The target was CcmA, the ATP-binding protein of a heme ABC exporter from Pseudomonadota, with this sequence: MLLEAVDLGIERGGRDLFSGLSFSLSAGDIVHLRGENGAGKTTLLRILAGLSRYGFEGHVSRETACLYLGHHSAVKGLLSPRENLRWHPSGEAFPDDTVIDEALTEVGLYGYEDVPAAQLSAGQQRRVDLARLYLSDKPLWLLDEPFTAIDVAGVARLQQRFLEHASRGGAVLLSSHQALDAEVKARVLEISGGGTP

The starting binder was a nanobody, numbered here sequentially along its chain: EVQLLESGGGEVQPGGSLRLSCAASGFDFSRDIMSWYRQAPGKQREWVSVILGDGYTNYAESVKGRFTISRDNAKNTLYLQMSSLRAEDTAVYYCARQEEIEDEPSEVSWGQGTLVTVKP

The predicted pose of the binder on its target:
């Protein structure tokens, strides 16, 4: 078991986003988090990642490090794409530049490796975030709308990356407005929100 | 309450040298992304150089080999050593800081700038 959530609940502005939510993520899981806009998908992912620690009921336990790809870009504008992917605040060894540049090519950023990310479009900056999925060895992936900045071929490649990750004992939880390919065999986690008719 | 204060600007002849300083407070200087930018009159602000907490540095092509970024963590001071200065280096030079937080967005803080004038 990589993560367990027990009786999670949160209210915002007098409205339940979700309540009584329990589930687990185990090695090999690919889980599609579904719900209408405003149902709390981003909030849930932040709680699971440990980035929102107060103001919710229930608890989360994680057995492993997680990679979180949030709604807002974590890309540092003062750094280039290569620099963003190389730097690890935890002091882990940096990836080889060849591997980094290959990951950037996978997300359509060939030729942009060395310019400060602030000079890139919002979509290009998102793809710097996505390149982390081709580099990361963290077992648990928590991804907020990972498909929005890439084309159809990129979506297909990323789903293959999810399958490879799961096959090696990892787990993926992602929100997406797109259906995943049936071959992925994703489990569905539904949240309905308090304002749904 | 991040504070960045640049100094060391002034007038210099072509081929001359200057050392800019940026005194920093209100954050963990030793871990953050520190950078120099410049803005010439009527131009957009452009990147000059960056330094990371582990000592990694990088430079814009136009200044590579002439400028050196460095930091003194004991003094919370960022430096830019400029040499072989040219008229096109005339600009207001800004110190910039961005907090390195994994998985979270962070804002860029800017100093007030220091003017460097290279006489034509």
């Amino acid at each position: 078991m990589l993560l367990e959530a027990v009786d999670l609940g949160i209210e915002r502005g007098g409205r339940d986003l979700f309540s009584g939510l329990s589930f687990s993520l185990s090695a090999g899981d690919i889980v599609h988090l579904r719900g209408e806009n405003g149902a709390g998908k981003t909030t849930l992912l932040r709680i699971l990642a440990g980035l929102s620690r107060y103001g919710f009921e229930g608890h989360v336990s994680r057995e492993t490090a997680c990679l979180y790809l949030g709604h807002h870009s974590a890309v540092k504008g003062l750094l280039s794409p290569r620099e963003n992917l190389r730097w690890h605040p935890s002091g882990e060894a940096f990836p080889d530049d060849t591997v980094i540049d290959e990951a950037l090519t996978e997300v359509g950023l060939y030729g942009y490796e060395d310019v400060p990310a602030a000079q890139l479009s919002a979509g290009q900056q998102r793809r710097v975030d996505l390149a982390r999925l081709y580099l990361s060895d963290k077992p648990l992936w928590l991804l907020d709308e990972p498909f929005t900045a890439i084309d159809v071929a990129g979506v297909a490649r990323l789903q293959q990356r999810f399958l490879e990750h799961a096959s090696r004992g990892g787990a993926v939880l992602l929100s997406s407005h797109q259906a995943l390919d049936a071959e992925v065999k994703a489990r569905v986690l539904e949240i309905s929100g308090g304002g749904t008719p | 309450e991040v504070q960045l204060l640049e100094s060391g600007g002034g007038e210099v002849q072509p081929g001359g040298s200057l050392r800019l300083s940026c005194a920093a407070s209100g954050f963990d200087f030793s871990r953050d992304i520190m950078s120099w930018y410049r803005q010439a009159p009527g131009k957009q602000r452009e990147w000059v150089s960056v330094i990371l907490g582990d000592g990694y540095t990088n430079y814009a092509e136009s200044v590579k080999g002439r400028f050196t970024i460095s930091r003194d963590n004991a003094k919370n001071t960022l430096y830019l050593q400029m040499s072989s200065l040219r008229a096109e280096d005339t600009a207001v030079y800004y110190c910039a800081r961005q907090e390195e937080i994994e998985d979270e967005p962070s804002e860029v803080s800017w100093g007030q700038g220091t003017l460097v004038t290279v006489k034509p």

Every structure and binding effect we will discuss was computed rather than measured.

We begin with S35Y, a swap in the binder's CDR1, where Ser35 rested against the target's Leu78. With this swap, the complex was predicted to form less readily. The variant could not be placed on the target with confidence, so we can only infer that tyrosine was too bulky for the space beside that leucine. The starting design remained our template, the best design so far and the base for the next swap.

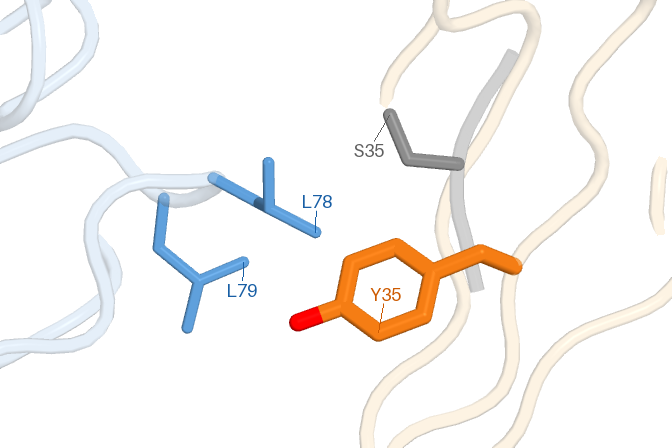
S35Y is shown near target Leu78 and Leu79, with the old side chain in gray, the new one in orange and target residues in blue. Each close-up shows one of several predicted models, with close polar atoms joined by dashes; some don't hold up in repeat predictions, and the text doesn't count them.

Round two paired N58Q with P105A. The binder's Asn58, in CDR2, hydrogen-bonded to target Glu83, while its Pro105, in CDR3, grazed target His72, Ser73, Ala74 and Lys76. What the pair did to predicted binding was weaken it sharply. No reliable pose emerged. A longer amide may have misplaced the hydrogen bond, or losing proline may have loosened the loop, but we cannot separate the two.

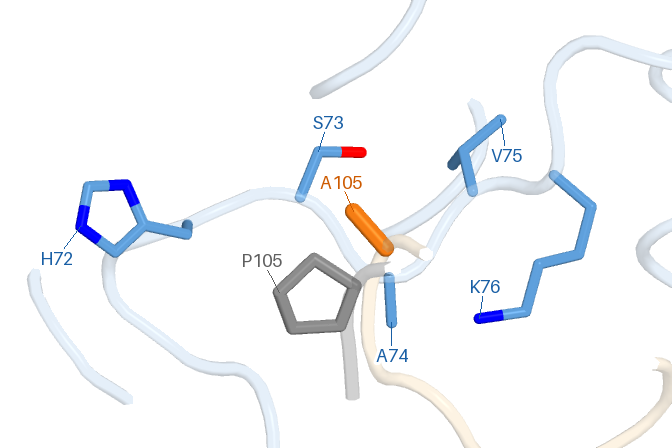
P105A is overlaid on the template's pose beside target His72 through Lys76.

Round three made two CDR3 swaps, Q98L and D103S. The binder's Gln98 lay against target Lys76 and Leu78 and hydrogen-bonded to the backbone of Gly77 and Leu78. Its Asp103 touched target Tyr68 and formed a salt bridge with Arg132. Relative to the template, this variant was predicted to bind far worse. Its position was uncertain. Leucine's side chain cannot make glutamine's hydrogen bonds, and serine lacks aspartate's charge, so either loss could have mattered.

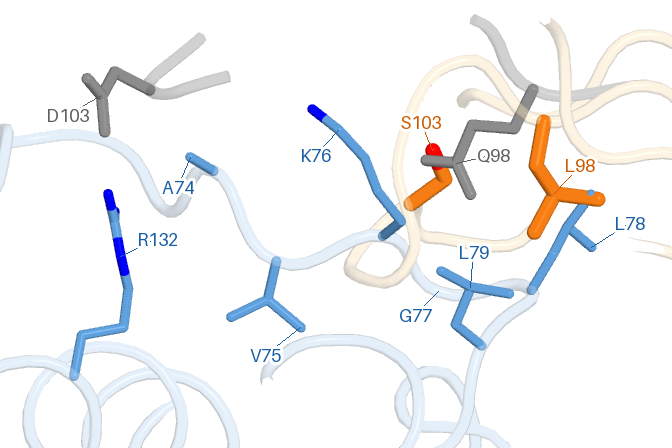
Q98L and D103S are overlaid on the template's pose near target Lys76, Gly77, Leu78 and Arg132.

Round four tried D103Y alone, replacing the same binder aspartate that met target Tyr68 and Arg132. This variant was expected to bind more avidly than the template. Tyr103 gave up the salt bridge, but it lay against target Leu67 and Tyr68 and hydrogen-bonded to Lys138 and the backbone of Cys66. A ring with a polar tip plausibly suited this target strand, which offered both nonpolar surface and a backbone partner. D103Y was carried forward into the template.

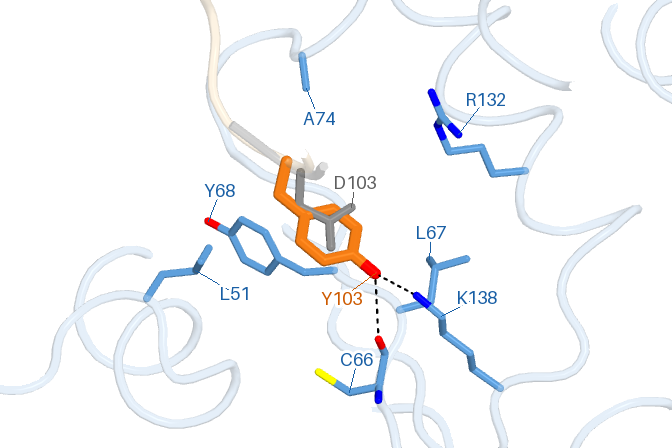
D103Y is shown with target Cys66, Leu67, Tyr68, Arg132 and Lys138.

Round five took us to CDR2 with Y56W. The binder's Tyr56 leaned on target Glu83 and hydrogen-bonded to both Glu83 and Arg86, on a helix. The computed effect on binding was strongly unfavorable. There was no dependable structure to inspect, but tryptophan is larger and lacks the hydroxyl, so it probably could not reproduce tyrosine's fit against those charged side chains.

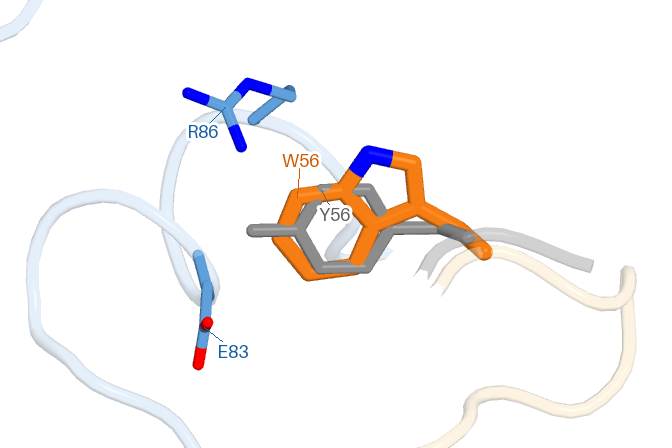
Y56W appears beside target Glu83 and Arg86.

Round six combined P105A and S106Y in CDR3. The binder's Pro105 now sat against target His72, and its Ser106 just brushed target Lys76. Modelled engagement of the target was greatly reduced relative to the template. The variant had no clear binding position. A more flexible loop, crowding by the new ring, or both could have been responsible.

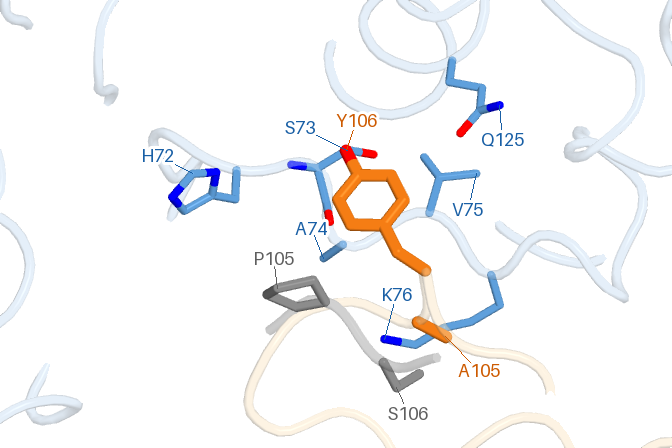
S106Y and P105A are overlaid on the template's pose near target His72 through Lys76.

In round seven the swap was I101M, at a CDR3 residue whose backbone hydrogen-bonded to target Lys76. With methionine there, the complex was predicted to form less readily. The backbone bond survived, so the contacts did not explain the loss. Perhaps the branched isoleucine helped hold the loop's shape.

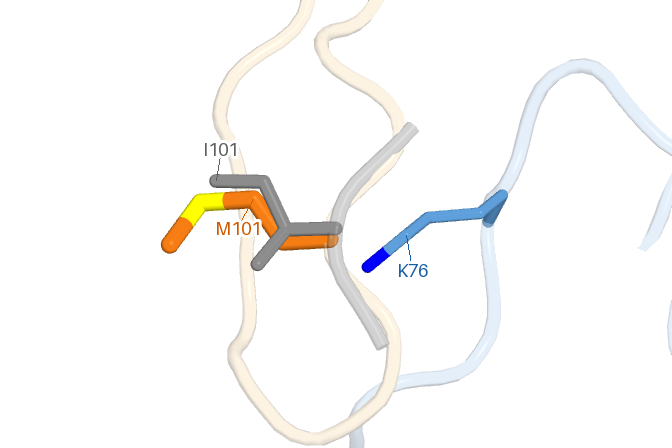
I101M is shown next to target Lys76.

Round eight brought together G53S in CDR2 and E100L in CDR3. The binder's Gly53 had no lasting contact with the target, while its Glu100 touched and hydrogen-bonded to target Trp87. What these swaps did to predicted binding was strengthen it.

Ser53 made no lasting contact either, and Leu100 only skimmed target Lys76, Leu79, Trp87 and Pro89. Meanwhile, the binder's Tyr56 gained contact with target Trp87 and lost its hydrogen bond to Arg86. Removing a charge from a largely nonpolar patch may have helped, or serine may have steadied CDR2, but neither swap can take the credit alone. Both joined D103Y in the template.

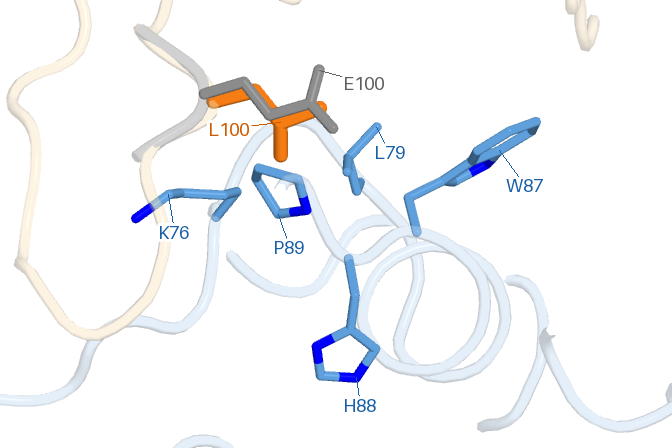
E100L is shown among target Lys76, Leu79, Trp87 and Pro89.

Round nine tested Y103V. In this template, the binder's Tyr103 rested on target Tyr68 and hydrogen-bonded to Lys138 and the Cys66 backbone. Relative to the template, the valine variant was predicted to bind much worse.

Val103 touched target Leu51 and Pro89 instead, and contacts shifted along CDR3. The binder's Glu102 lost target Pro89 and Lys138, while target Lys76 traded its hydrogen bond with binder Ile101 for bonds with Glu99, Glu102 and Ser106. A short side chain with no polar group apparently could not hold the loop in its earlier arrangement.

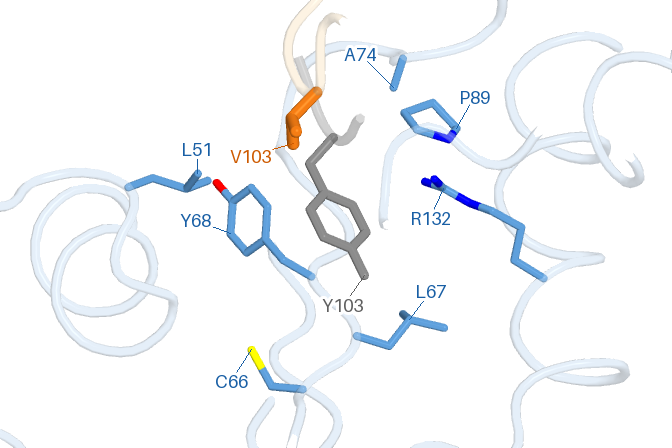
Y103V appears with target Leu51, Cys66, Tyr68 and Pro89.

Round ten made the single swap S106W, at the CDR3 serine that lightly touched target Lys76. This variant was expected to bind far less avidly than the template. It yielded no trustworthy pose. The likeliest reading is that there was little room for a large ring, which would also fit the tyrosine variant in round six.

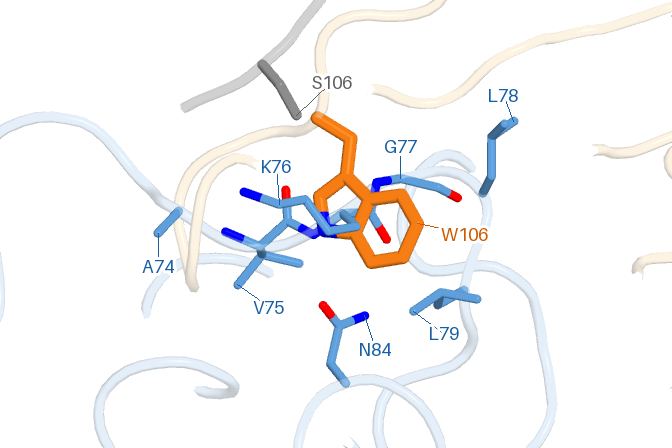
S106W is overlaid on the template's pose beside target Ala74 through Leu79.

Round eleven paired V50F and D54I in CDR2. The binder's Val50 made glancing contact with target Leu78, Leu79 and Glu83, and its Asp54 lay against target Trp87. The computed effect on binding was heavily unfavorable.

Phe50 pressed against target Leu79 and Glu83, Ile54 kept the contact with Trp87, and binder Glu102 gained a hydrogen bond to target His88. However, binder Tyr56 lost its hydrogen bond to target Glu83. The added bulk may have disturbed that polar pairing, though neither swap was tested alone.

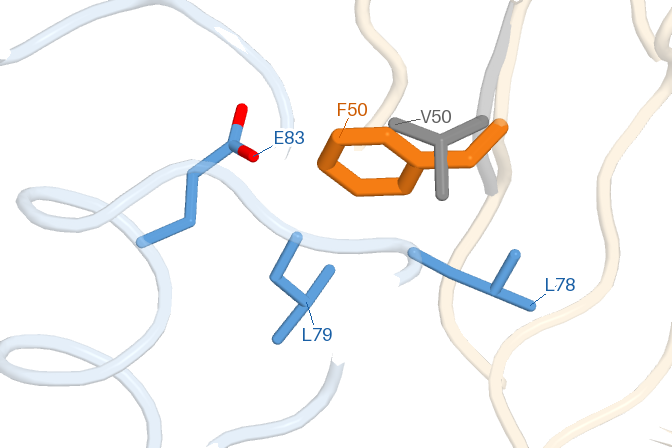
V50F is shown with target Leu78, Leu79 and Glu83.

Round twelve combined Q98N and P105L. The binder's Gln98 held the target loop from Lys76 to Leu78, partly through hydrogen bonds to its backbone, and binder Pro105 met target His72. Modelled engagement fell far below the template's. No convincing arrangement was found. Asparagine keeps the amide but is one carbon shorter and may not have reached the backbone, although losing proline could equally have been the cause.

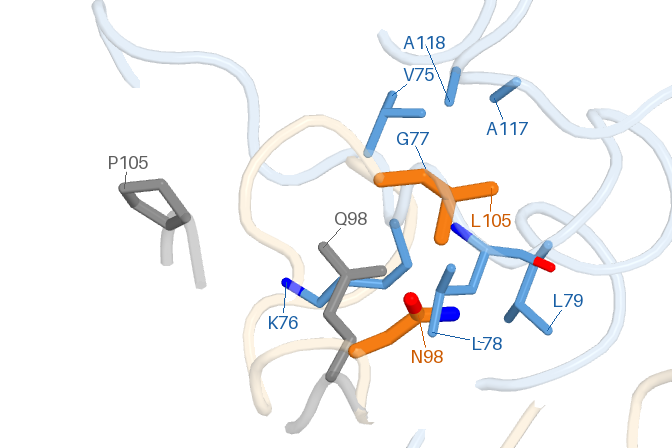
Q98N and P105L are overlaid on the template's pose near target Val75 through Leu79.

In round thirteen the swaps were Y103V and P105H, replacing the binder tyrosine that met target Cys66, Tyr68 and Lys138 and the proline beside target His72. With both in place, the complex was predicted to form much less readily. Its geometry was unresolved. Valine alone had already been very costly, so this told us little about histidine.

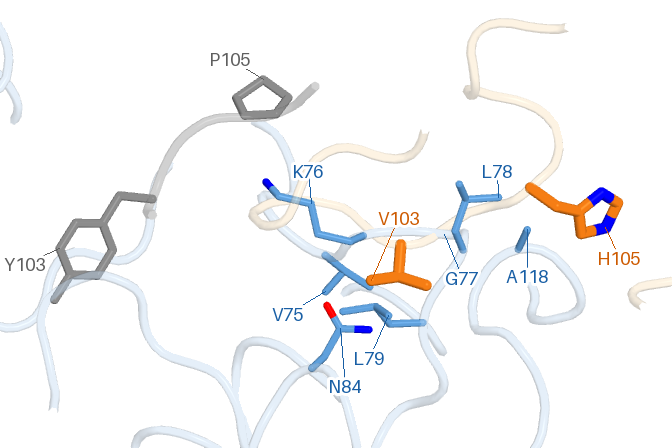
Y103V and P105H are overlaid on the template's pose with target Val75 through Leu79.

Round fourteen tried L100V, shortening the CDR3 leucine that skimmed target Lys76, Leu79, Trp87 and Pro89. What this did to predicted binding was weaken it severely. Val100 settled against target Trp87 and Pro89, and binder Leu52 picked up target Leu79, but binder Tyr56 lost its contact with Trp87. Being nonpolar was evidently not enough. Leucine's length and shape may have mattered through their effect on neighbouring residues.

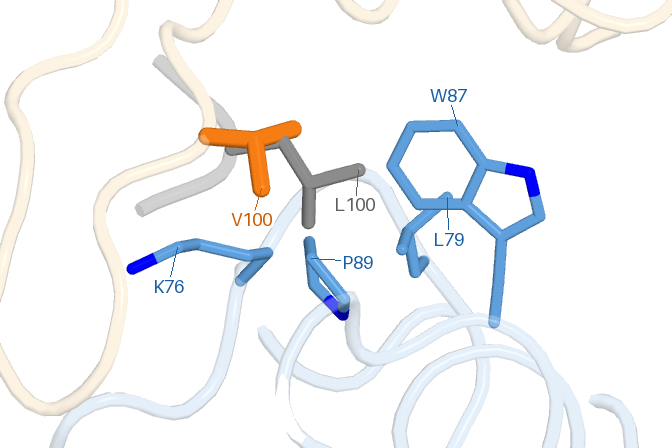
L100V appears among target Lys76, Leu79, Trp87 and Pro89.

Round fifteen joined S35N in CDR1 with E104T in CDR3. The binder's Ser35 touched target Leu78, while its Glu104 formed a salt bridge with target Arg46 and used its backbone to hydrogen-bond to Lys76. Relative to the template, the pair was predicted to bind far worse. The new contacts could not be assigned reliably. Threonine could not supply the salt bridge, and asparagine may have crowded the leucine, as we suspected for tyrosine in round one.

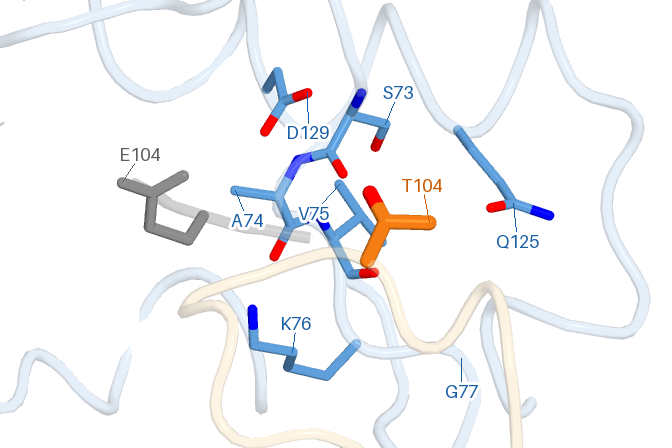
E104T is overlaid on the template's pose near target Ser73 through Gly77.

Round sixteen was Y56G, removing the CDR2 side chain that hydrogen-bonded to target Glu83 and lay against both Glu83 and Trp87. This variant was expected to bind much less avidly than the template. Gly56 made no persistent contact, and binder Pro105 also lost its hold on target His72. Together with the tryptophan result, this suggested that the site suited tyrosine's particular combination of ring size and hydroxyl.

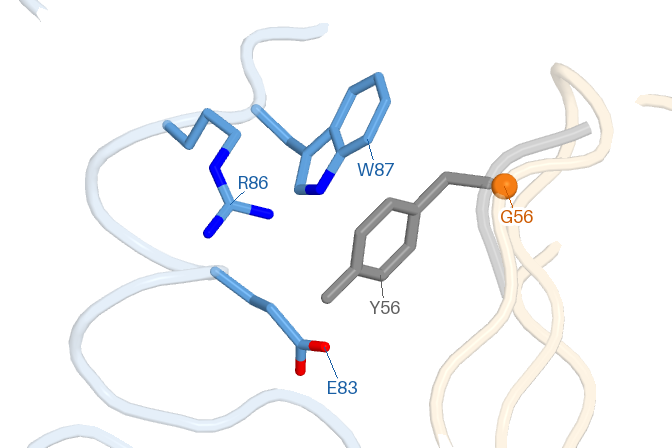
Y56G is shown with target Glu83, Arg86 and Trp87.

Round seventeen combined I33E in CDR1 with E102A in CDR3. The binder's Ile33 nestled against target Lys76, Leu78 and Leu79, and its Glu102 touched target Pro89 and formed a salt bridge with Lys138. The computed effect on binding was strongly unfavorable. Without a credible pose, we have two suspects: a charge placed against two leucines, and the removal of a salt bridge.

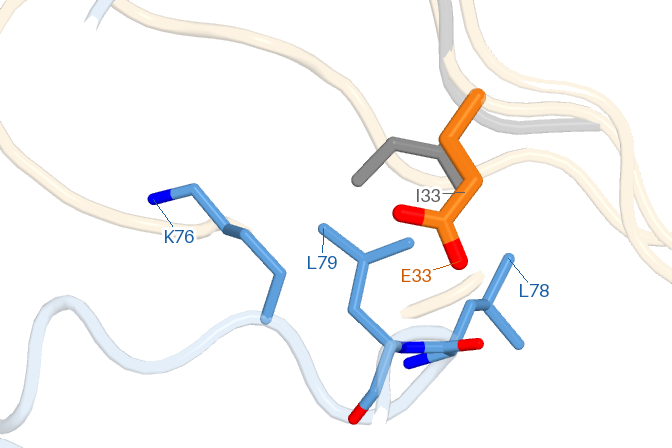
I33E is overlaid on the template's pose beside target Lys76, Leu78 and Leu79.

Round eighteen tested Y103D, restoring aspartate where the binder's tyrosine met target Cys66, Tyr68 and Lys138. Modelled engagement was comparable to that of the template, which stayed unchanged.

Asp103 touched target Tyr68 and regained its salt bridge with Arg132, while binder Glu102 added contacts with target His88 and Ser90. Tyrosine's advantage in round four may therefore have depended on the rest of the binder, which had since acquired Ser53 and Leu100. Both tyrosine and aspartate offered a polar anchor that valine lacked.

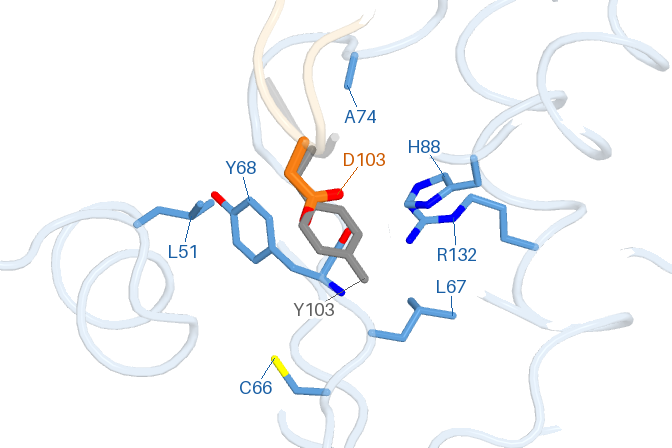
Y103D appears with target Cys66, Tyr68, His88 and Arg132.

The best design overall was thus the template from round eight, carrying G53S, E100L and D103Y. It was predicted to bind far better than the start, with moderate confidence in its modelled interface. Its sequence was: EVQLLESGGGEVQPGGSLRLSCAASGFDFSRDIMSWYRQAPGKQREWVSVILSDGYTNYAESVKGRFTISRDNAKNTLYLQMSSLRAEDTAVYYCARQELIEYEPSEVSWGQGTLVTVKP

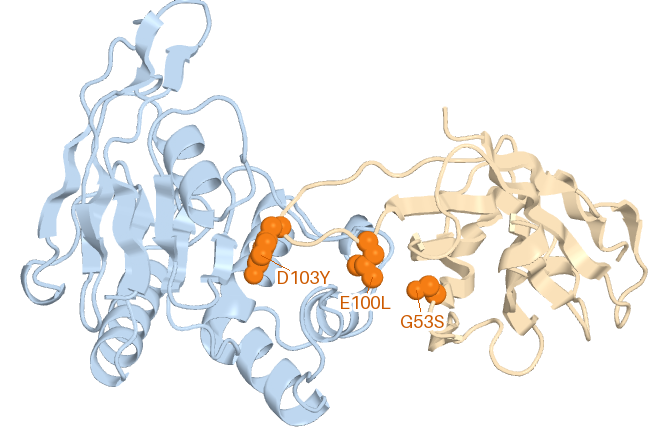
The whole final complex is shown with the target in pale blue, the binder in pale orange and the side chains that differ from the start as orange spheres.

So what did this target want from a binder? The predictions favored a close fit around the target loop from Lys76 to Leu79. Binder Ile33, Ser35, Tyr37, Ala96 and Val108 surrounded target Leu78 with nonpolar or small side chains, while binder Gln98 and the backbones of Ile101 and Glu104 supplied hydrogen bonds to the loop. At target Glu83, the favored design kept the polar groups of Tyr56 and Asn58, and it faced target Lys138 and Arg46 with the acids Glu102 and Glu104. Several of these residues were changed only in pairs or never changed, so their individual importance remained uncertain.

Single swaps gave the clearest advice. On the binder, the predictions favored tyrosine at 56, leucine over valine at 100, isoleucine over methionine at 101, and tyrosine or aspartate over valine at 103. They disfavored large rings in place of the serines at 35 and 106. More tentatively, the paired swaps argued against putting a charge at 33, adding bulk at 50, or replacing Gln98 or Pro105. In general, the predictions favored keeping the polar anchors and respecting side-chain shape, even where a residue made only light contact with the target.